The target is a phosphoesterase from Lachnospiraceae incertae sedis, or possibly one domain of it. The starting binder is a helical minibinder of 71 residues. All structures and binding outcomes described here are computed, not measured.

Target sequence: MKRIAVMSDTHDVLRPSVLEVVKTCDAIIHAGDFARESILDALRPLGSIYAVRGNNDRMWAGSLKDSLRFQIGGVHFFLTHDKRDVARNLDGIDVVIFGHSHKYFQEIIDGRLWLNPGSCGRPRFGGPLSMAVMEINEADYTWTAQKIPID

Starting binder sequence: QEEPFDLEALSPEQRQEFDRLIRMMRRLDELINERERNGQPIDELEQEEKGLGKRYRALFGEKAAEYLDFQ

The predicted pose of the binder on its target:
Amino acid sequence: MKRIAVMSDTHDVLRPSVLEVVKTCDAIIHAGDFARESILDALRPLGSIYAVRGNNDRMWAGSLKDSLRFQIGGVHFFLTHDKRDVARNLDGIDVVIFGHSHKYFQEIIDGRLWLNPGSCGRPRFGGPLSMAVMEINEADYTWTAQKIPID
Amino acid sequence: QEEPFDLEALSPEQRQEFDRLIRMMRRLDELINERERNGQPIDELEQEEKGLGKRYRALFGEKAAEYLDFQ
Repeated sequence: MKRIAVMSDTHDVLRPSVLEVVKTCDAIIHAGDFARESILDALRPLGSIYAVRGNNDRMWAGSLKDSLRFQIGGVHFFLTHDKRDVARNLDGIDVVIFGHSHKYFQEIIDGRLWLNPGSCGRPRFGGPLSMAVMEINEADYTWTAQKIPID
Repeated sequence: QEEPFDLEALSPEQRQEFDRLIRMMRRLDELINERERNGQPIDELEQEEKGLGKRYRALFGEKAAEYLDFQ
């Protein structure tokens, strides 16, 4: 069983409650908008990290790509910051992860999970904070995704 | 069951206030993002942001928050 922290839009805030969740996970997916490199640097030692650049990730983020394709436990991911930049061809992709809006979103569309974990760092206009945890059963490639509210 | 927010159901007075708040929110969001990109403090602006969000929800309901889409 692989546990995956799915997070986005930290915006220069790494809350203790977020770290407690991340510490229970084997891997980290971050859909961008760290705002500062120190956030990425704080996450790197906590697990395998898959991260993309967001709108507010400026000069320091030159090594981050705009999108990534990867797999964890036989489940195939497409990761990008803005949903509007998702590739037209998603053949072989099981899960699409994005951020940007700071709004949690989780739906199955055409057999794929589309997931925005929301923002775990900066509430926008008093909106809620959240992240997600995915669990993957490596034996049969099934998965679950759970919203984790952040106070 | 919770109903989706319906912009077209607003009275003319509600629509005028809605448009005013959206303009204020958009302007504030742009300023916050600019300061963040430049490494500048945003604490006071975050307080304004929280206040505008609270006012918006009080006037138009929690479901109206889903209509907010700033880039």

The site is made mostly of target loops and is rich in positive charge. It includes His11, Ala35, Asn56, Arg58, Lys103 and the stretch from Arg122 to Gly126, with its exposed Phe125. Each design is built on the best so far, called the working design, and compared with it. Residues belong to the binder unless identified as the target's.

## Design 1

Grafting Glu49Lys and Leu68Gln onto the starting binder loosens its predicted grip, and no reliable pose emerges. Glu49, in helix 2, forms a salt bridge with target Arg122, which lysine would plausibly repel. Loop residue Leu68 hydrogen-bonds to target Lys103 through its backbone. The two effects cannot be separated, and neither substitution is kept.

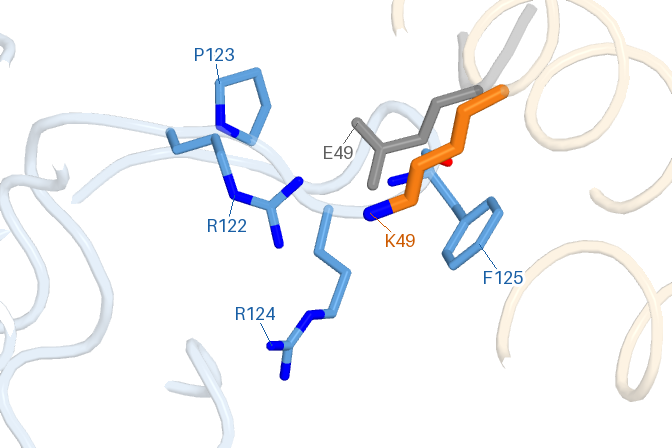
Glu49Lys overlaid on the earlier pose beside target Arg122, Arg124 and Phe125, with the old side chain gray, the new one orange and target residues blue. These views use one predicted model apiece and draw its polar contacts as dashes; only those that persist from model to model count as bonds in the text.

## Design 2

With Asn33Asp, Glu49Asp and Leu52Phe, predicted binding moves downward and the binder's placement becomes uncertain. Asn33, in helix 1, hydrogen-bonds to target Asn56, while Glu49 and Leu52 lie against target Phe125. Aspartate may be too short at 49, or phenylalanine too bulky at 52. All three are dropped.

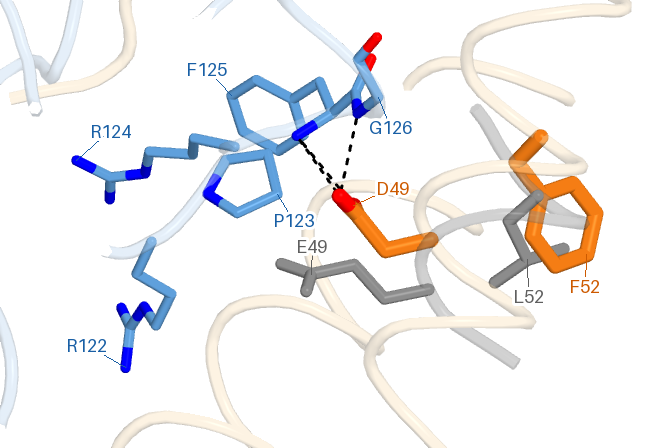
Glu49Asp and Leu52Phe near target Arg122, Arg124 and Phe125.

## Design 3

Under Arg57Met and Ala65Val, modelled binding is worse, with no dependable pose. Arg57, in helix 2, hydrogen-bonds to the backbone of target Phe125, which a methionine side chain cannot do in the same way. Ala65, in helix 3, has no steady target contact. The starting binder remains the working design.

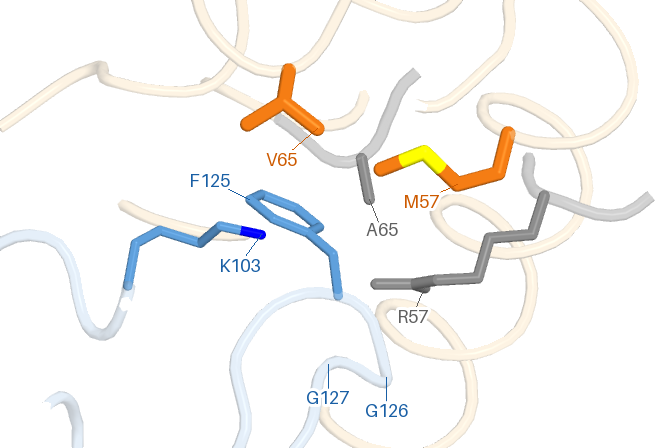
Arg57Met and Ala65Val with target Lys103, Phe125 and Gly126.

## Design 4

By the model's reckoning, the Ile42Phe and Glu46Val variant is a stronger binder. Both original residues only graze target Arg122. Now Phe42, in a loop, rests against it, and Val46, in helix 2, meets both target Arg122 and Pro123. Nonpolar side chains probably suit the proline ring and the arginine's hydrocarbon stem.

Target Arg122 also gains a hydrogen bond from Asn33 and a salt bridge from Glu36, while losing its salt bridge with Glu49. Both substitutions are carried forward.

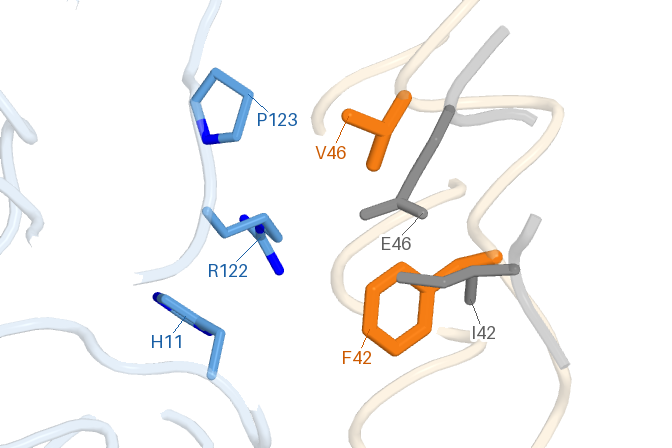
Glu46Val and Ile42Phe beside target His11, Arg122 and Pro123.

## Design 5

The predicted effect of Glu36Tyr and Gln71Tyr is strongly negative, and the complex is no longer well defined. Glu36, in helix 1, hydrogen-bonds to target His11 and Asn56 and pairs with target Arg122, a network that a bulky, neutral ring is unlikely to preserve. Terminal Gln71, which bonds to target Arg84 through its backbone, may also contribute. Neither is retained.

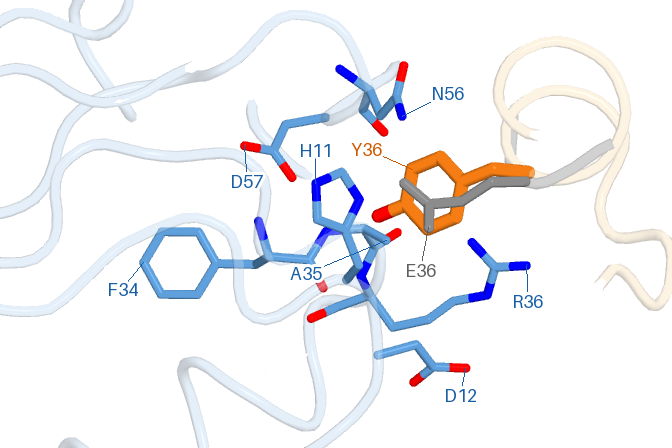
Glu36Tyr overlaid on the earlier pose among target His11, Asp12, Ala35 and Asn56.

## Design 6

With Gln71Ile, predicted binding remains about the same. The backbone hydrogen bond moves from target Arg84 to Arg124, and the isoleucine touches target Phe125. Meanwhile Glu36 and Arg37 lose contacts with target Asn56, perhaps offsetting the gain. Gln71 stays.

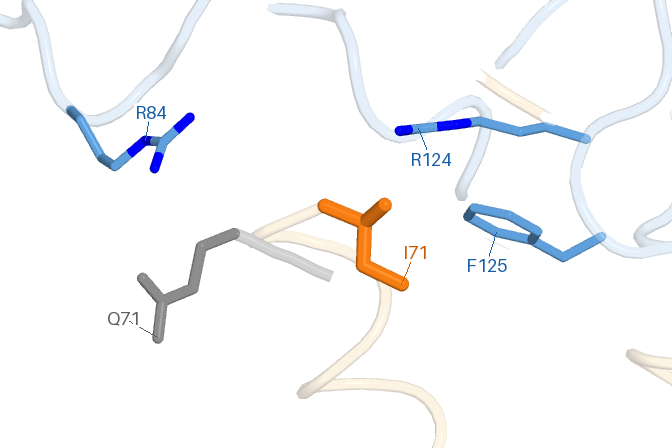
Gln71Ile with target Arg84, Arg124 and Phe125.

## Design 7

Introducing Glu36Asn weakens the modelled grip and leaves the pose unresolved. Asparagine can hydrogen-bond, but it is shorter than glutamate and cannot form the salt bridge with target Arg122. Position 36 therefore appears to need reach, negative charge or both, and Glu36 is retained.

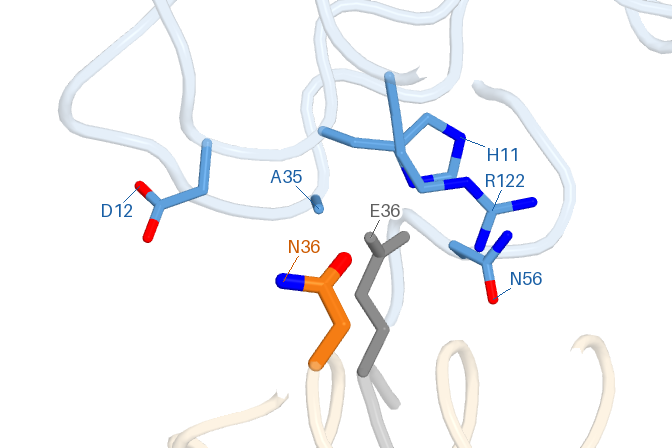
Glu36Asn among target His11, Ala35, Asn56 and Arg122.

## Design 8

For Asp29Tyr, computed binding falls sharply, with no trustworthy placement. Asp29, in helix 1, forms a salt bridge with target Arg124 and touches target Phe125. Tyrosine removes the charge and adds bulk, either of which could explain the loss. It is discarded.

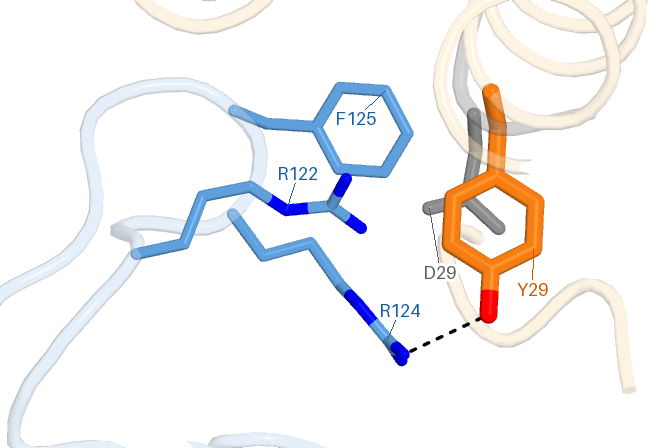
Asp29Tyr beside target Arg122, Arg124 and Phe125.

## Design 9

Under Glu49Ala and Phe70Tyr, predicted binding is far worse, and the binder finds no settled position. Both original residues contact target Phe125, with Glu49 also hydrogen-bonding to its backbone. Alanine cannot make that side-chain bond, and tyrosine adds a hydroxyl to a nonpolar loop contact. Either may be responsible, and neither is kept.

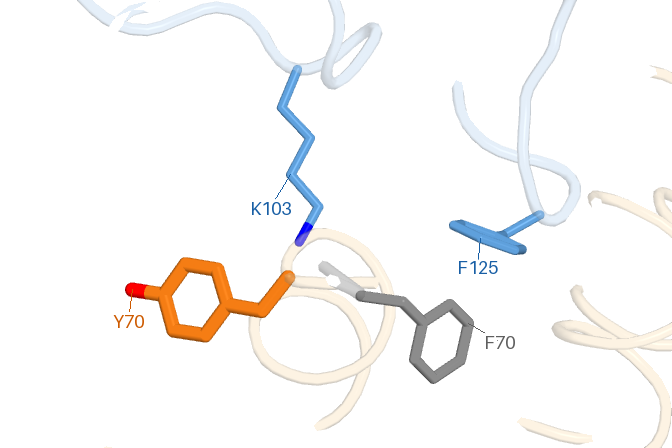
Phe70Tyr overlaid on the earlier pose near target Lys103 and Phe125.

## Design 10

The Leu68Arg variant is modelled as a much weaker binder, without a reliable pose. In the working design, Leu68 lies against target Phe125. Arginine replaces this hydrophobic contact with a positive charge near target Lys103. A nonpolar residue seems preferred, consistent with the glutamine in design 1, and Leu68 stays.

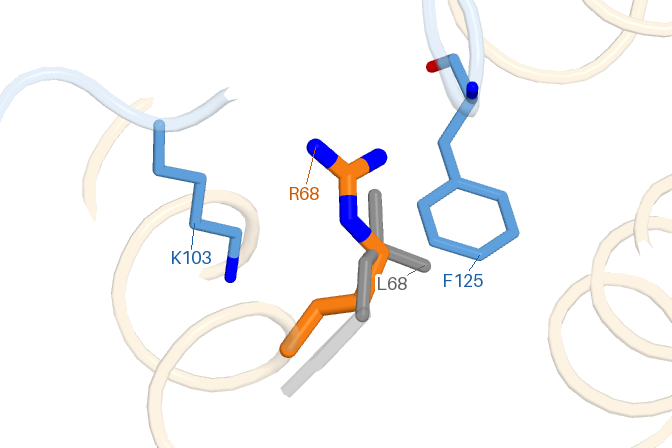
Leu68Arg overlaid on the earlier pose near target Lys103 and Phe125.

## Design 11

The effect of Ile32Gln and Arg57Leu on predicted binding is negative. In helix 1, Gln32 preserves the contact with target Arg122 and adds a hydrogen bond, and Asp29 gains a salt bridge to the same arginine. However, Leu57 loses the bond to the target Phe125 backbone, and Glu36 loses contact with target Asn56. Together with design 3, this suggests that Arg57 matters, although neither design isolates it. The pair is dropped.

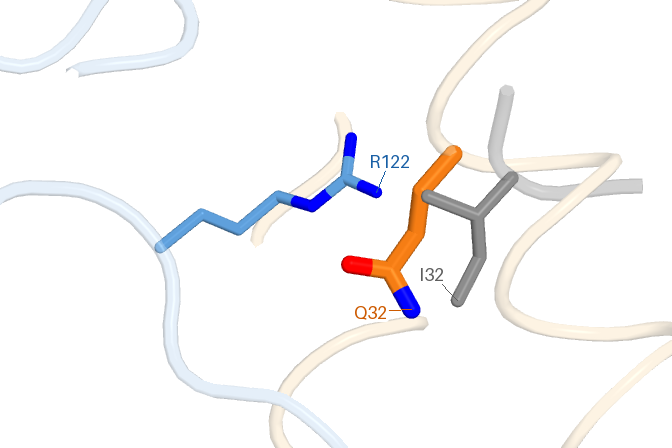
Ile32Gln beside target Arg122.

## Design 12

With Lys50Gly, predicted binding improves. Lys50, in helix 2, lies against target Gly126, whereas glycine only brushes target Phe125 and Gly126. The contacts alone do not explain the gain, though removing a long, positive side chain may ease crowding or repulsion beside this basic loop. Gly50 joins the working design.

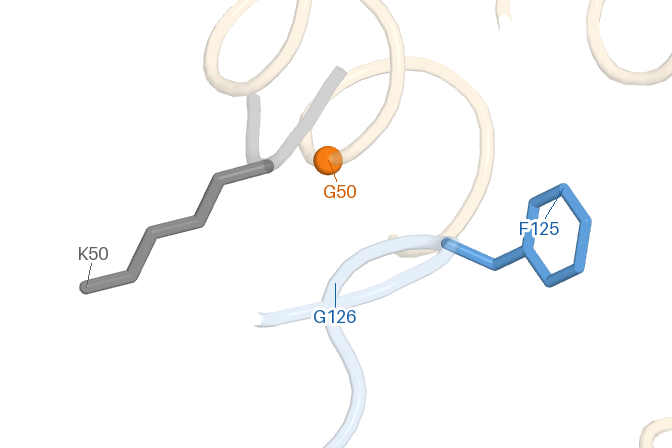
Lys50Gly beside target Phe125 and Gly126.

## Design 13

Adding Ile32Phe and Asn33Ile greatly loosens the computed grip, and the pose becomes uncertain. Asn33 hydrogen-bonds to target Asn56 and Arg122, which an isoleucine side chain cannot do. Phenylalanine may also crowd target Arg122 where Ile32 fits. Both are discarded.

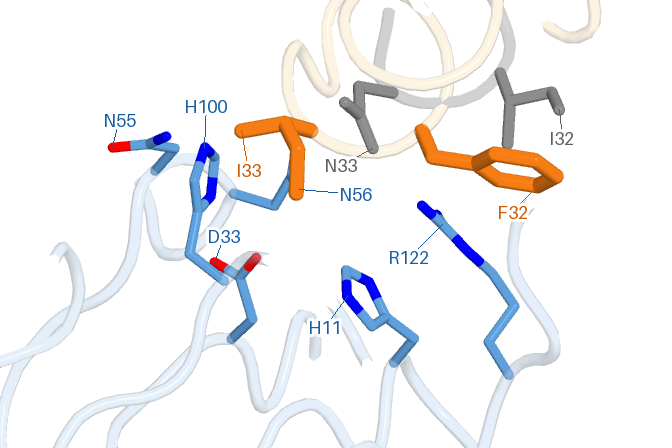
Asn33Ile and Ile32Phe overlaid on the earlier pose near target His11, Asn56 and Arg122.

## Design 14

With Ile32Met and Glu49Gln, predicted binding moves upward. Met32 still lies against target Arg122, and Gln49 keeps both the contact with target Phe125 and the hydrogen bond to its backbone. Position 49 now seems to need glutamate's length and hydrogen bonding more than its charge.

Elsewhere, Asp29 gains a salt bridge with target Arg122 and Phe42 reaches target Val13, while Asp29 and Phe70 lose contact with target Phe125. The gain cannot be assigned to either substitution, and both are carried forward.

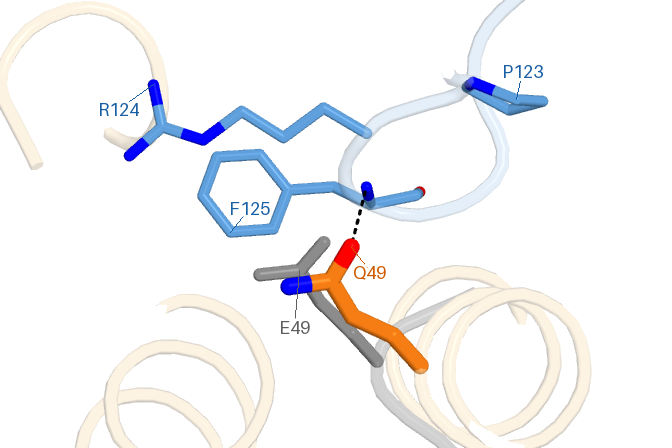
Glu49Gln beside target Pro123, Arg124 and Phe125.

## Design 15

Under Asp29Glu, Arg37Phe and Asp69Pro, modelled binding is better. Glu29 preserves the salt bridges with target Arg122 and Arg124. In helix 1, Phe37 keeps the contact with target Arg58 without Arg37's like charge, and its backbone hydrogen-bonds to target Arg36. Glu34 now pairs with target Arg58, plausibly because the repulsion is gone.

In the terminal loop, Pro69 trades a salt bridge with target Lys103 for contact with target Phe125. All three enter the working design, their individual contributions unknown.

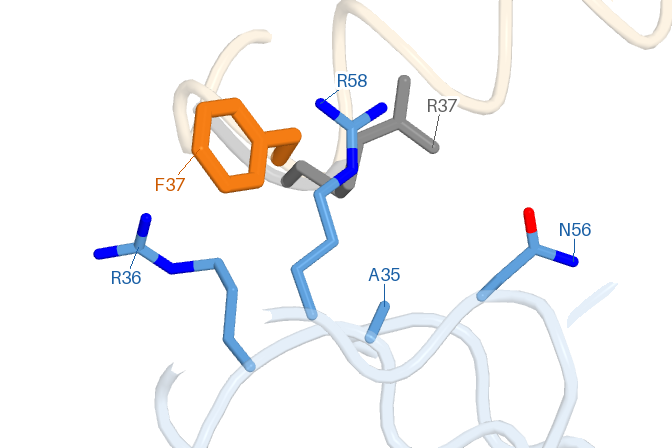
Arg37Phe among target Ala35, Arg36, Asn56 and Arg58.

## Design 16

The Glu34His and Gly50His variant is predicted to be a far weaker binder, with no dependable placement. His34 removes the acid that pairs with target Arg58, and His50 restores bulk beside target Phe125 and Gly126. Crowding at 50 would agree with design 12, but either change could be the cause. Neither is kept.

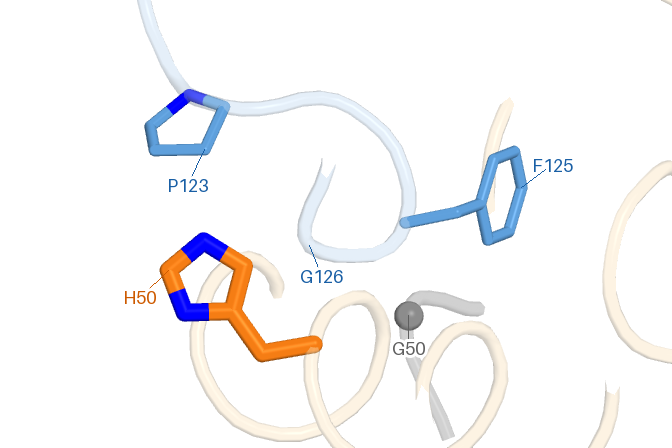
Gly50His beside target Pro123, Phe125 and Gly126.

## Design 17

The computed effect of Phe37Arg, Val46Arg and Gln49Tyr is strongly negative, and no clear pose remains. The arginines would put positive charge beside target Arg58 and Arg122, replacing nonpolar contacts. Tyrosine probably cannot reproduce Gln49's bond to the target Phe125 backbone. All three are dropped.

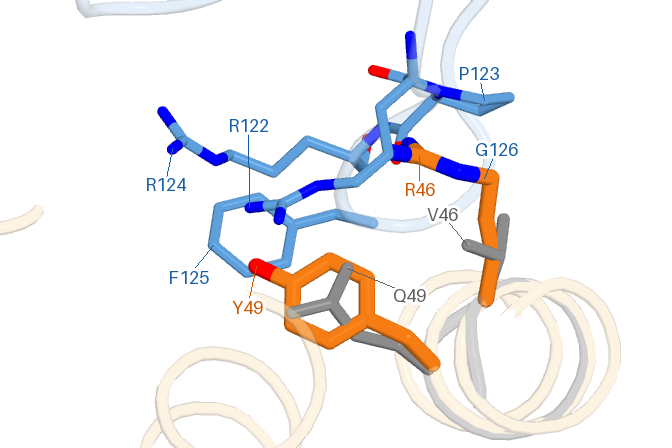
Val46Arg and Gln49Tyr overlaid on the earlier pose near target Arg122, Pro123 and Phe125.

## Design 18

With Lys63Arg, predicted binding is essentially unchanged. Neither side chain makes steady target contact from this helix 3 position, and the charge is conserved. Lys63 stays.

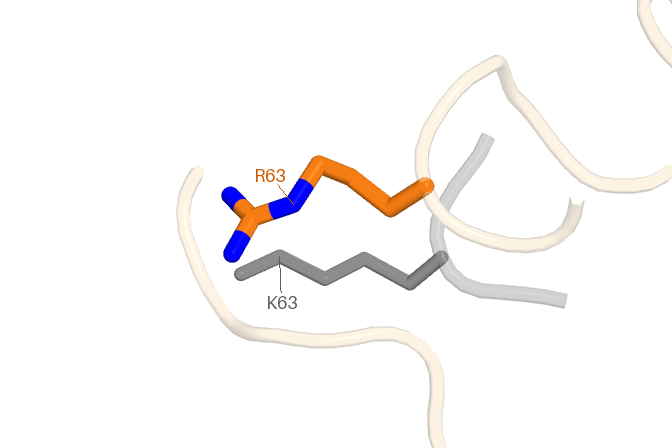
Lys63Arg, with no target residue close enough to be drawn.

## The final design

Design 15 is the best overall, with a confidently modelled interface and far better predicted binding than the starting binder. It carries Asp29Glu, Ile32Met, Arg37Phe, Ile42Phe, Glu46Val, Glu49Gln, Lys50Gly and Asp69Pro.

Final binder sequence: QEEPFDLEALSPEQRQEFDRLIRMMRRLEELMNEREFNGQPFDELVQEQGGLGKRYRALFGEKAAEYLPFQ

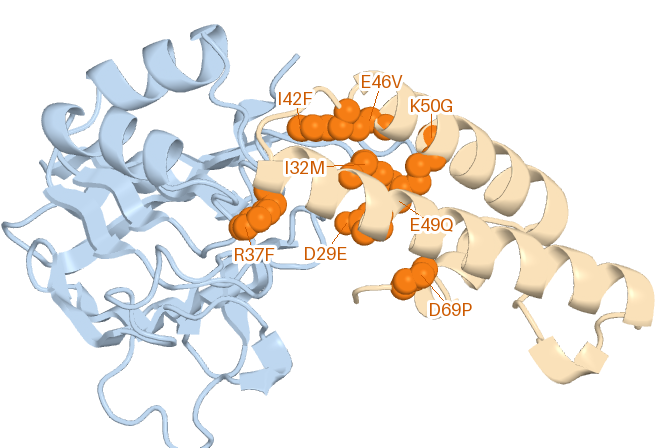
The final complex, with the target pale blue, the binder pale orange and side chains that differ from the start as orange spheres.

## What the target favors

The predictions favor a binder that surrounds target Arg122 and Phe125. Around the target's arginines, they favor acids on helix 1: Glu29 for Arg122 and Arg124, Glu34 for Arg58, and Glu36 for Arg122 and a hydrogen bond to His11. Asn33 adds hydrogen bonds to target Asn56 and Arg122. Nonpolar side chains complete this face, with Met32, Phe42 and Val46 against target Arg122 and Phe37 against target Arg58.

At target Phe125, the predictions favor hydrophobic cover from Met25, Leu68, Pro69 and Phe70, hydrogen bonds to its backbone from Gln49 and Arg57, and glycine at neighboring position 50.

Single substitutions argue most directly against tyrosine at 29, asparagine at 36 and arginine at 68. Combined substitutions suggest, less firmly, avoiding positive charge at 37, 46 and 49, shorter or aromatic side chains at 49, bulk at 50, and nonpolar residues at 33 and 57. Positions 63 and 71 each tolerate the one substitution tested alone.